Client: The target is a Translin family protein from environmental samples.

Target sequence: MGLLDCIGELKRFVLDNIRNDQLKKADRIFNVMENLYQALYPFAMYDKIVKETRRKLDVNRILVEETRAVITEEIRRNHFVKALTKK

Starting nanobody: DVQLVESGGGLVNPGGSLRLSCAASGRTDDIYTMGWFRQAPGKEREFVVAIRRNGSTKDAVSLEGRFTISRDNAKNTVYLQINSLRPEDTAVYYCASSEYILSIYQPEPSLVDYWGQGTLVTVSS

Predicted complex (target, then binder):
């Protein structure tokens, strides 16, 4: 259960690093976030034993998808800025 | 900057196999992800397969397991093995590199840092 709660903290770390212009680090942290969610997803079958496991996994999926959208747009924006400043 | 040089394209018969190579040079320490896109005549460039520094892979057309990526770290080279070739696989295949991991769901061309020149694969009909 503690690991299910870590995804929210990882989202915060991703966003903090974007804010600090550390886009490569943010990308690496987001990869950890994705891998953690994928590793935890099979535990949805244990919802009857550990209450709220499925609900927490559903919340985590949304957090991962939202964070993916943010970092993807920041990478695209960075490429656009680099293209404007070439030459 | 990173330079990517593809090789291995050509004409093949349906059902045949082909192995494409992409050698990277220049600032290769910045590369985290390498992979392949392809562009058929009249179509947009589409993702095929990628491999990351940690060895994990992602493929878009692997429903039948026909496209496999591998890497030779000593040569900074990635390979695309294409099996059971079909006429619809006819396309220019582009090597791509990125300093980003790229999401496991939707690698887009706009996320690629560097492209190769492309190598043509033609499957006779």
């Amino acid at each position: 259960m503690g690991l299910l709660d870590c995804i929210g903290e990882l989202k915060r770390f991703v966003l903090d690093n974007i804010r600090n212009d550390q886009l490569k680090k943010a990308d690496r942290i987001f990869n950890v976030m994705e891998n953690l969610y994928q590793a935890l997803y099979p535990f949805a079958m244990y919802d009857k034993i550990v209450k709220e496991t499925r609900r927490k996994l559903d919340v985590n999926r949304i957090l991962v998808e939202e964070t993916r959208a943010v970092i993807t747009e920041e990478i695209r924006r960075n490429h656009f800025v680099k293209a404007l400043t070439k030459k | 900057d990173v330079q990517l040089v593809e090789s291995g394209g050509g004409l093949v018969n349906p059902g045949g196999s082909l192995r494409l190579s992409c050698a990277a040079s220049g600032r290769t320490d910045d590369i985290y992800t390498m992979g392949w896109f392809r562009q058929a005549p009249g179509k947009e460039r589409e993702f095929v397969v990628a491999i990351r520094r940690n060895g994990s892979t992602k493929d878009a057309v692997s429903l039948e397991g026909r496209f496999t990526i591998s890497r030779d770290n000593a040569k900074n080279t990635v390979y695309l093995q294409i099996n059971s070739l079909r006429p619809e696989d006819t396309a220019v295949y582009y090597c791509a590199s990125s300093e980003y991991i790229l999401s496991i769901y939707q690698p887009e061309p706009s996320l690629v840092d560097y492209w190769g020149q492309g190598t043509l694969v033609t499957v006779s009909s």

Consultant: Every structure and binding effect described here is a computed prediction rather than a measurement.

Client: Numbering sequentially along each chain, the first trial is I101L+Q106S+E108T, in the binder's CDR3. What changes?

Consultant: Ile101 lies against target Asp27, Arg28 and Asn31, with a backbone hydrogen bond to Asp27. Gln106 has no lasting contact, and Glu108 grazes target Arg76. The combination is computed to be unfavorable. No reliable binding pose emerges, so the cause is unclear, and the starting design remains the parent.

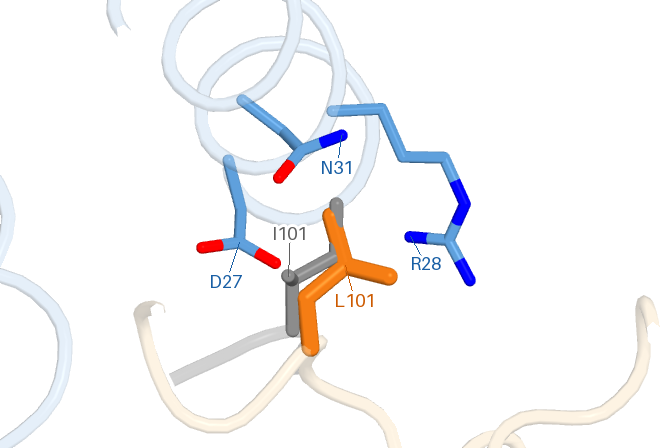
I101L beside target Asp27, Arg28 and Asn31, with the old side chain gray, the new one orange and target residues blue. Here and below, any dashes link polar atoms that lie close in one sampled model; the text goes by what most predictions agree on, which may be fewer bonds.

Client: What about R52K+Q106S?

Consultant: Neither Arg52, in CDR2, nor Gln106 holds a steady contact with the target. This pair is predicted to be very helpful and becomes the parent. Lys52 only brushes target Asn31 and Asn35, and Ser106 has no firm partner, but binder Leu102 now nestles against target Thr72 and Ile75. The benefit may be indirect, through a better seated CDR3.

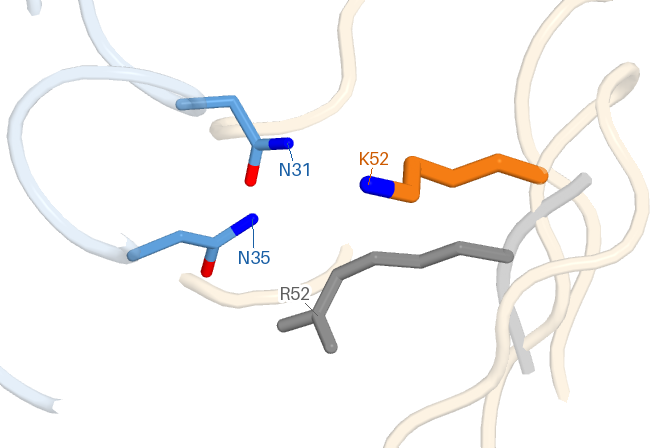
R52K with target Asn31 and Asn35.

Client: And Y100N+E108R on that parent?

Consultant: Tyr100 rests on target Leu23, Lys24, Asp27 and Ile75 and hydrogen-bonds to Asn78, while Glu108 now has a salt bridge to target Arg76. The change is computed to be strongly unfavorable, with no dependable pose. Asparagine probably cannot cover the ring's footprint, and arginine would face another positive charge. Either could be responsible.

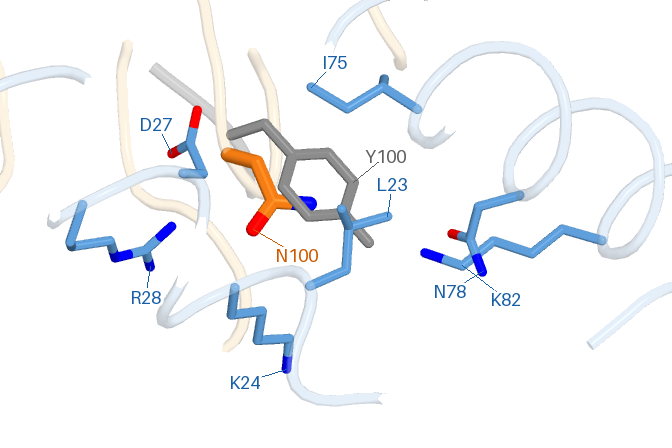
Y100N, overlaid on the parent's pose, with target Leu23, Lys24, Asp27, Arg28, Ile75, Asn78 and Lys82.

Client: How does D30Y+Y32D+L102Q fare?

Consultant: In CDR1, Asp30 skims target Lys24 and Tyr32 leans on target Arg28. Leu102 sits against target Ile71, Thr72 and Ile75, its backbone bonded to Asp27. These mutations are predicted to be very harmful. Neither new CDR1 residue engages, and binder Glu99 loses its backbone hydrogen bond to Arg28. Gln102 keeps the Asp27 bond and meets target Phe30 and Ile75, but a polar amide may suit that greasy patch poorly.

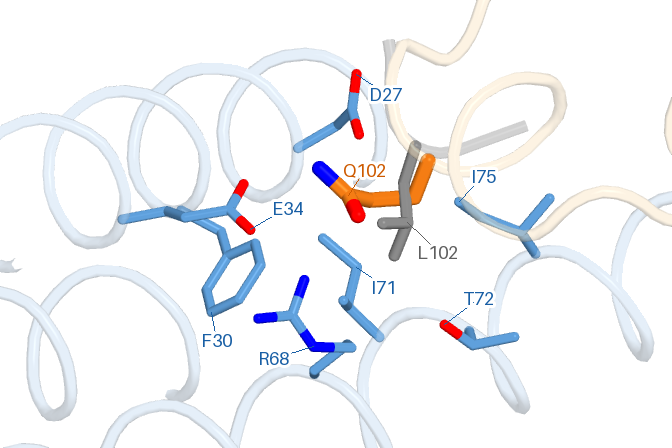
L102Q among target Asp27, Phe30, Glu34, Arg68, Ile71, Thr72 and Ile75.

Client: What happens with Y100I+L111Q?

Consultant: Tyr100 spans target Leu23 to Ile75, and Leu111, further along CDR3, lies against target Arg76. Replacing both is computed to be highly unfavorable, and the model finds no convincing pose. Isoleucine is hydrophobic but lacks tyrosine's reach and hydroxyl, while glutamine makes position 111 polar. Both could matter.

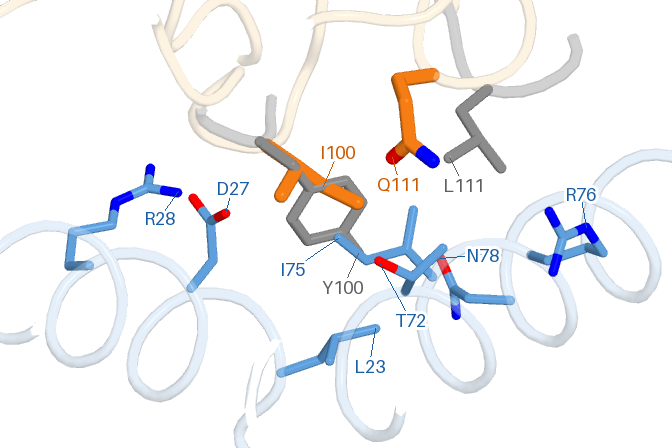
Y100I and L111Q, overlaid on the parent's pose, with target Leu23, Asp27, Arg28, Thr72, Ile75, Arg76 and Asn78.

Client: Suppose the mutations are D30G+S110K+L111Q?

Consultant: Asp30 and Ser110 make only glancing contact with target Lys24 and His79, respectively, and Leu111 rests on target Arg76. The set is predicted to be severely harmful, leaving the pose uncertain. Besides losing the leucine's packing, it removes a negative charge and adds a positive one near basic target residues, which plausibly hurts.

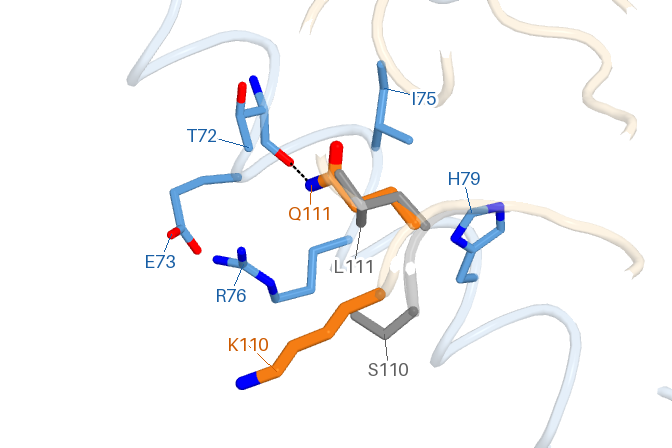
L111Q and S110K near target Thr72, Glu73, Ile75, Arg76 and His79.

Client: What do the predictions say about Y32K+K52R+I101Q?

Consultant: Tyr32 covers target Arg28, Lys52 brushes target Asn31 and Asn35, and Ile101 contacts target Asp27, Arg28 and Asn31. Together these are computed to be very unfavorable. Arg52 and Gln101 both hydrogen-bond to Asn31, and the backbone bond to Asp27 survives. However, Lys32 finds no partner, the packing at 101 disappears, and binder Glu99 lets go of Arg28. The new polar bonds apparently cannot repay the losses around that arginine.

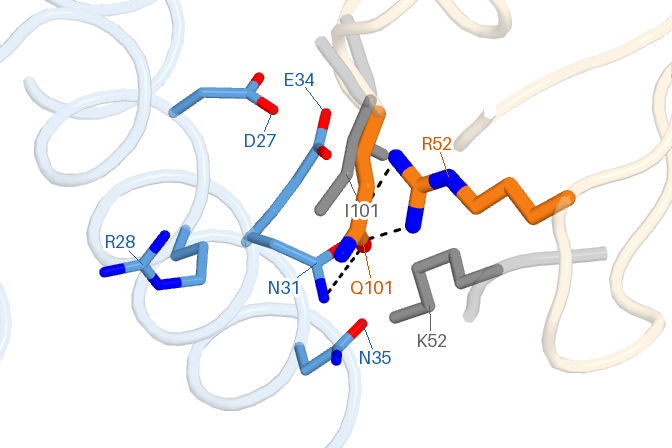
I101Q and K52R with target Asp27, Arg28, Asn31, Glu34 and Asn35.

Client: How about Y100I+L111V?

Consultant: Tyr100 has its broad footprint and bond to target Asn78, and Leu111 its contact with target Arg76. The pair is predicted to be highly harmful, with no trustworthy pose. Both replacements are hydrophobic but smaller and branched near the backbone, suggesting that size and shape count at one or both sites.

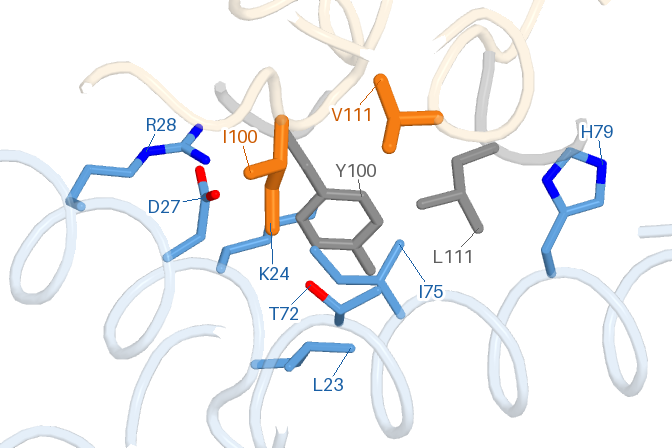
Y100I and L111V, overlaid on the parent's pose, with target Leu23, Lys24, Asp27, Arg28, Thr72, Ile75 and His79.

Client: And Y100K+L102M?

Consultant: Tyr100 and Leu102 both touch target Ile75, with the tyrosine also reaching Lys24 and the leucine Ile71 and Thr72. This trial is computed to be strongly unfavorable and yields no settled pose. Lysine would trade a flat ring for a positive charge beside target Lys24. Methionine is the milder change, but its effect cannot be separated.

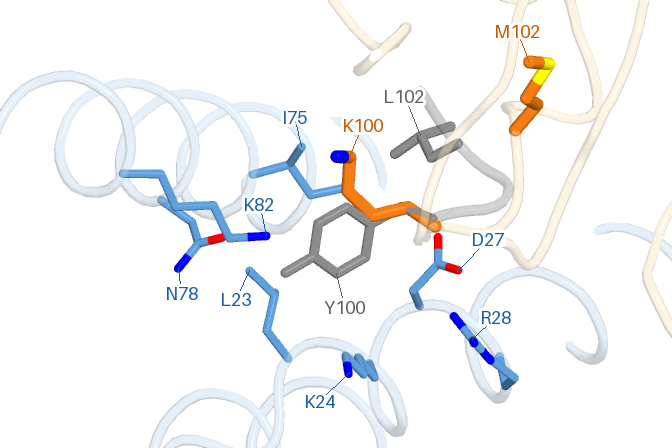
Y100K and L102M, overlaid on the parent's pose, with target Leu23, Lys24, Asp27, Arg28, Ile75, Asn78 and Lys82.

Client: What does Y32K+E108D do?

Consultant: Tyr32 lies on target Arg28, and Glu108 pairs with target Arg76. The result is predicted to be very harmful. Asp108 keeps the salt bridge, and binder Tyr105 gains contacts with target Asn31 and Glu34. Yet Lys32 is disengaged and binder Glu99 loses its bond to Arg28. That loss accompanies every replacement of Tyr32, so the ring may help hold the arginine in place.

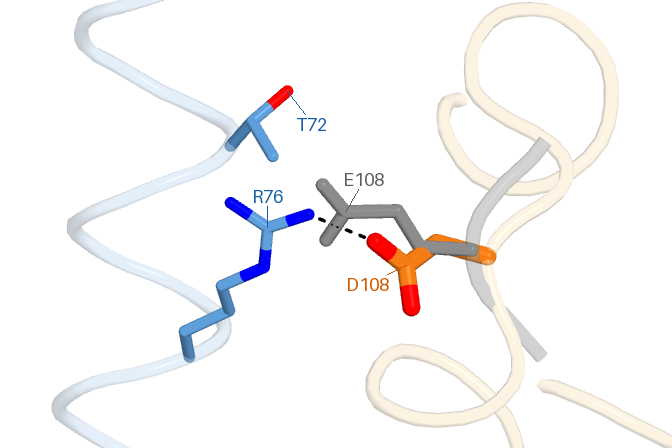
E108D with target Thr72 and Arg76.

Client: What about L102K+L111F?

Consultant: Leu102 occupies the target's Ile71, Thr72 and Ile75 patch, and Leu111 adjoins target Arg76. Changing them is computed to be severely unfavorable, and no clear pose results. Burying lysine's charge against isoleucines is likely costly, and phenylalanine may be too bulky at 111.

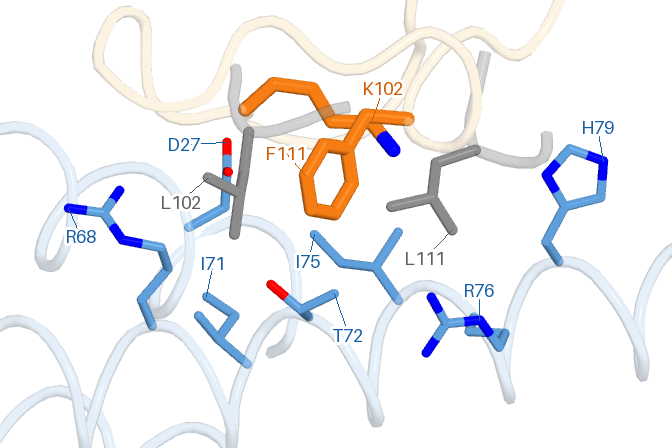
L102K and L111F, overlaid on the parent's pose, with target Asp27, Arg68, Ile71, Thr72, Ile75, Arg76 and His79.

Client: How does L102T+D113F compare?

Consultant: Leu102 fills that same patch, while Asp113, late in CDR3, only grazes target His79. This pair is predicted to be harmful, though less drastically. Thr102 adds a hydrogen bond to target Asp27 and retains Ile75, but loses Ile71 and Thr72. Phe113 settles against target Ile75, His79 and Lys82, and binder Tyr100 gains packing on target Asn78. Those gains may not offset a less well filled patch or the lost negative charge.

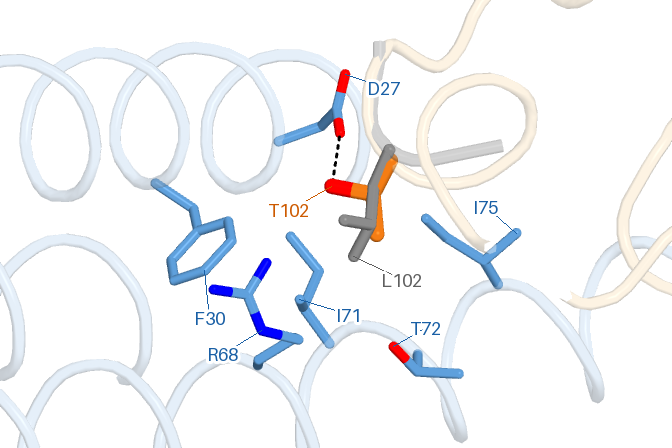
L102T among target Asp27, Phe30, Arg68, Ile71, Thr72 and Ile75.

Client: And if the trial is E99I+S110A?

Consultant: Glu99, in CDR3, forms salt bridges with target Lys24 and Lys82 and a backbone hydrogen bond to Arg28. Ser110 hardly reaches target His79. The mutations are computed to be highly unfavorable, without a credible pose. Losing the acid between two lysines seems the likelier cause, although it is not isolated.

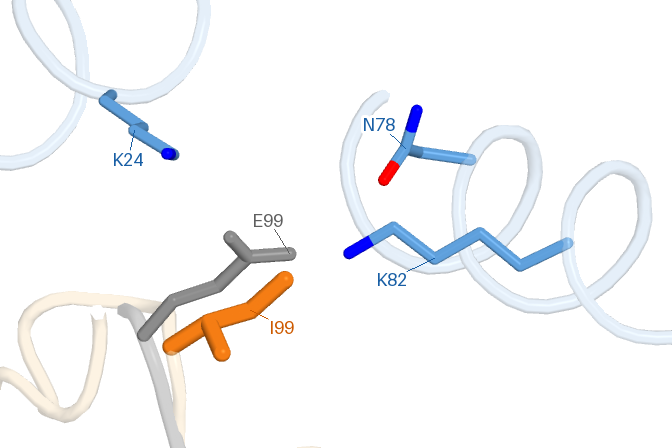
E99I, overlaid on the parent's pose, with target Lys24, Asn78 and Lys82.

Client: What comes of K52R+S56F+E108D?

Consultant: Lys52 lightly touches target Asn31 and Asn35, Ser56 in CDR2 has no stable contact, and Glu108 bridges to target Arg76. The combination is predicted to be harmless, with no real gain, so the parent stays. Arg52 grazes Asn31, Phe56 stays unengaged, and Asp108 preserves the bridge. This suggests that Lys52 is not essential, and points to Y32K as the trouble in Y32K+E108D.

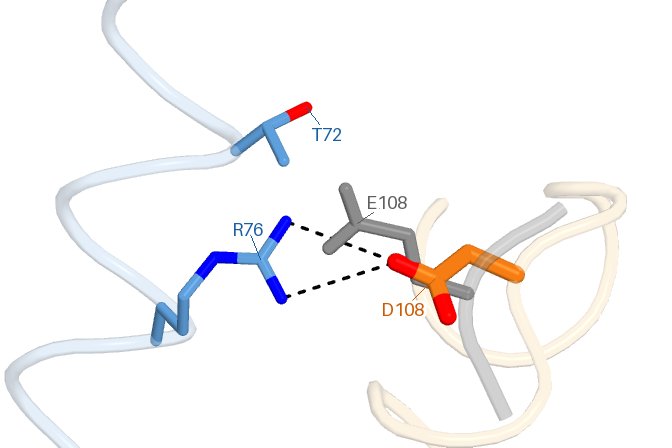
E108D beside target Thr72 and Arg76.

Client: What about I101H+L111D?

Consultant: Ile101 sits against target Asp27, Arg28 and Asn31, and Leu111 against target Arg76. The exchange is computed to be very unfavorable, and the pose is unresolved. Aspartate might in principle pair with the arginine, but both mutations give up aliphatic surface that probably matters more.

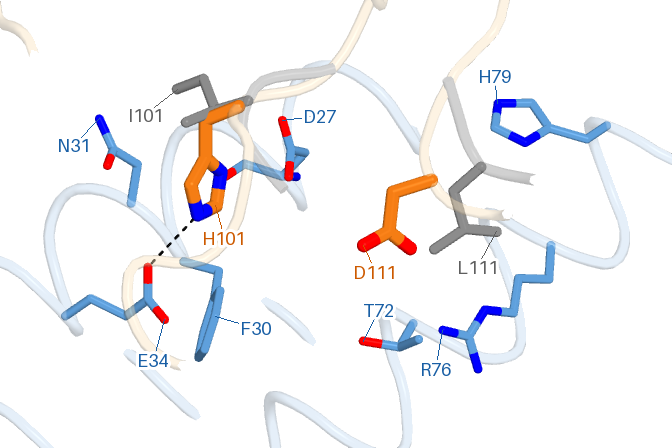
I101H and L111D with target Asp27, Phe30, Asn31, Glu34, Thr72, Arg76 and His79.

Client: How does T33V+I101L+Y105M turn out?

Consultant: Thr33, in CDR1, has no steady target contact, Ile101 meets target Asp27, Arg28 and Asn31, and Tyr105, in CDR3, now only skims Asn31. This set is predicted to be helpful and becomes the parent. Leu101 keeps the backbone bond to Asp27 and packs against Arg28 and Asn31. Val33 and Met105 contribute little directly, but binder Ser106 gains a hydrogen bond to target Glu34. The loop may fit better, though no single mutation earns the credit, and I101L also appears in the unfavorable first trial.

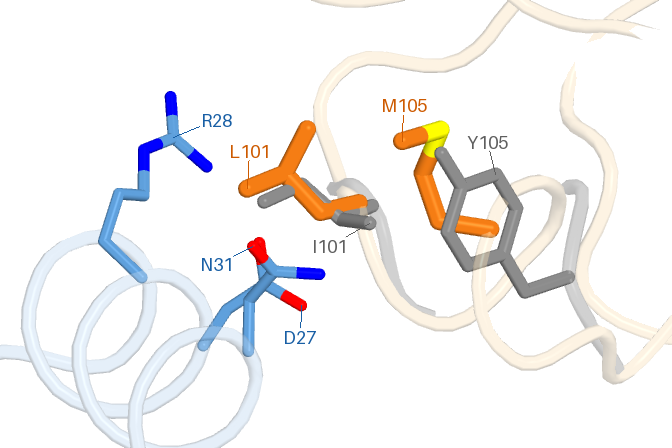
I101L and Y105M with target Asp27, Arg28 and Asn31.

Client: And E99Q+Y100Q+L111D on this parent?

Consultant: Glu99 binds target Arg28 and Lys82, Tyr100 keeps its broad footprint, and Leu111 now contacts target Thr72, Ile75, Arg76 and His79. The trio is computed to be strongly unfavorable, with no reliable pose. Removing a charge, a ring and a hydrophobic anchor together probably leaves CDR3 too little to hold on with.

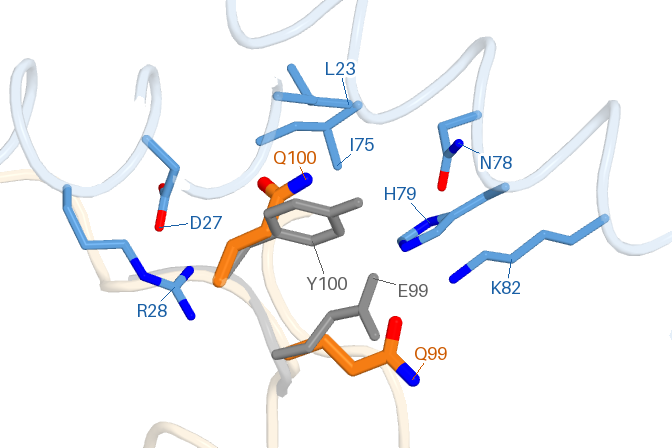
Y100Q and E99Q, overlaid on the parent's pose, with target Leu23, Asp27, Arg28, Ile75, Asn78, His79 and Lys82.

Client: Which design is best overall?

Consultant: The one carrying R52K+Q106S and T33V+I101L+Y105M. It is predicted to be far better than the start, with moderate confidence in its interface.

Final sequence: DVQLVESGGGLVNPGGSLRLSCAASGRTDDIYVMGWFRQAPGKEREFVVAIKRNGSTKDAVSLEGRFTISRDNAKNTVYLQINSLRPEDTAVYYCASSEYLLSIMSPEPSLVDYWGQGTLVTVSS

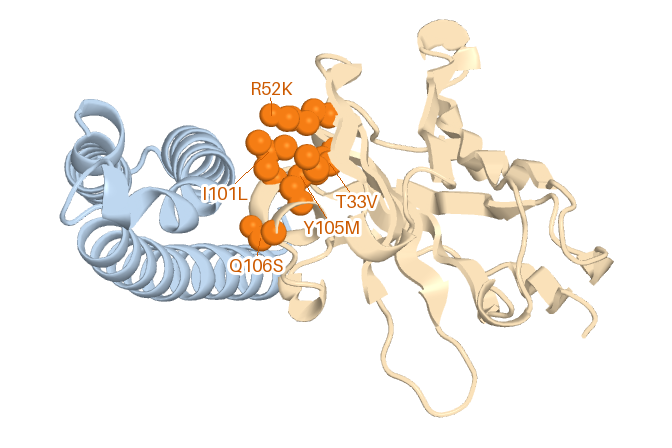
The final complex, with the target pale blue, the binder pale orange and side chains that differ from the start as orange spheres.

Client: What does this target want from a binder?

Consultant: The predictions favor a CDR3 that lies across the target's helices, with an acid at 99 for target Lys82, tyrosine at 100 reaching from target Leu23 to Ile75 and Asn78, and an aliphatic residue at 101 against target Arg28 and Asn31. Leucines at 102 and 111 cover the area around target Ile75, and the backbone at 101 and 102 bonds to target Asp27. From CDR1, Tyr32 shelters target Arg28.

Around this core, binder Lys52, Ser106, Ser110 and Asp113 make modelled hydrogen bonds to target Asn31, Glu34, Arg76 and His79, respectively. Position 52 appears to accept either lysine or arginine, and 108 either acid.

Since all mutations come in groups, individual preferences are inferences. Still, the predictions argue against replacing either core tyrosine, neutralizing Glu99, putting small or polar side chains at 101, 102 or 111, or adding positive charge near the target's lysines and arginines.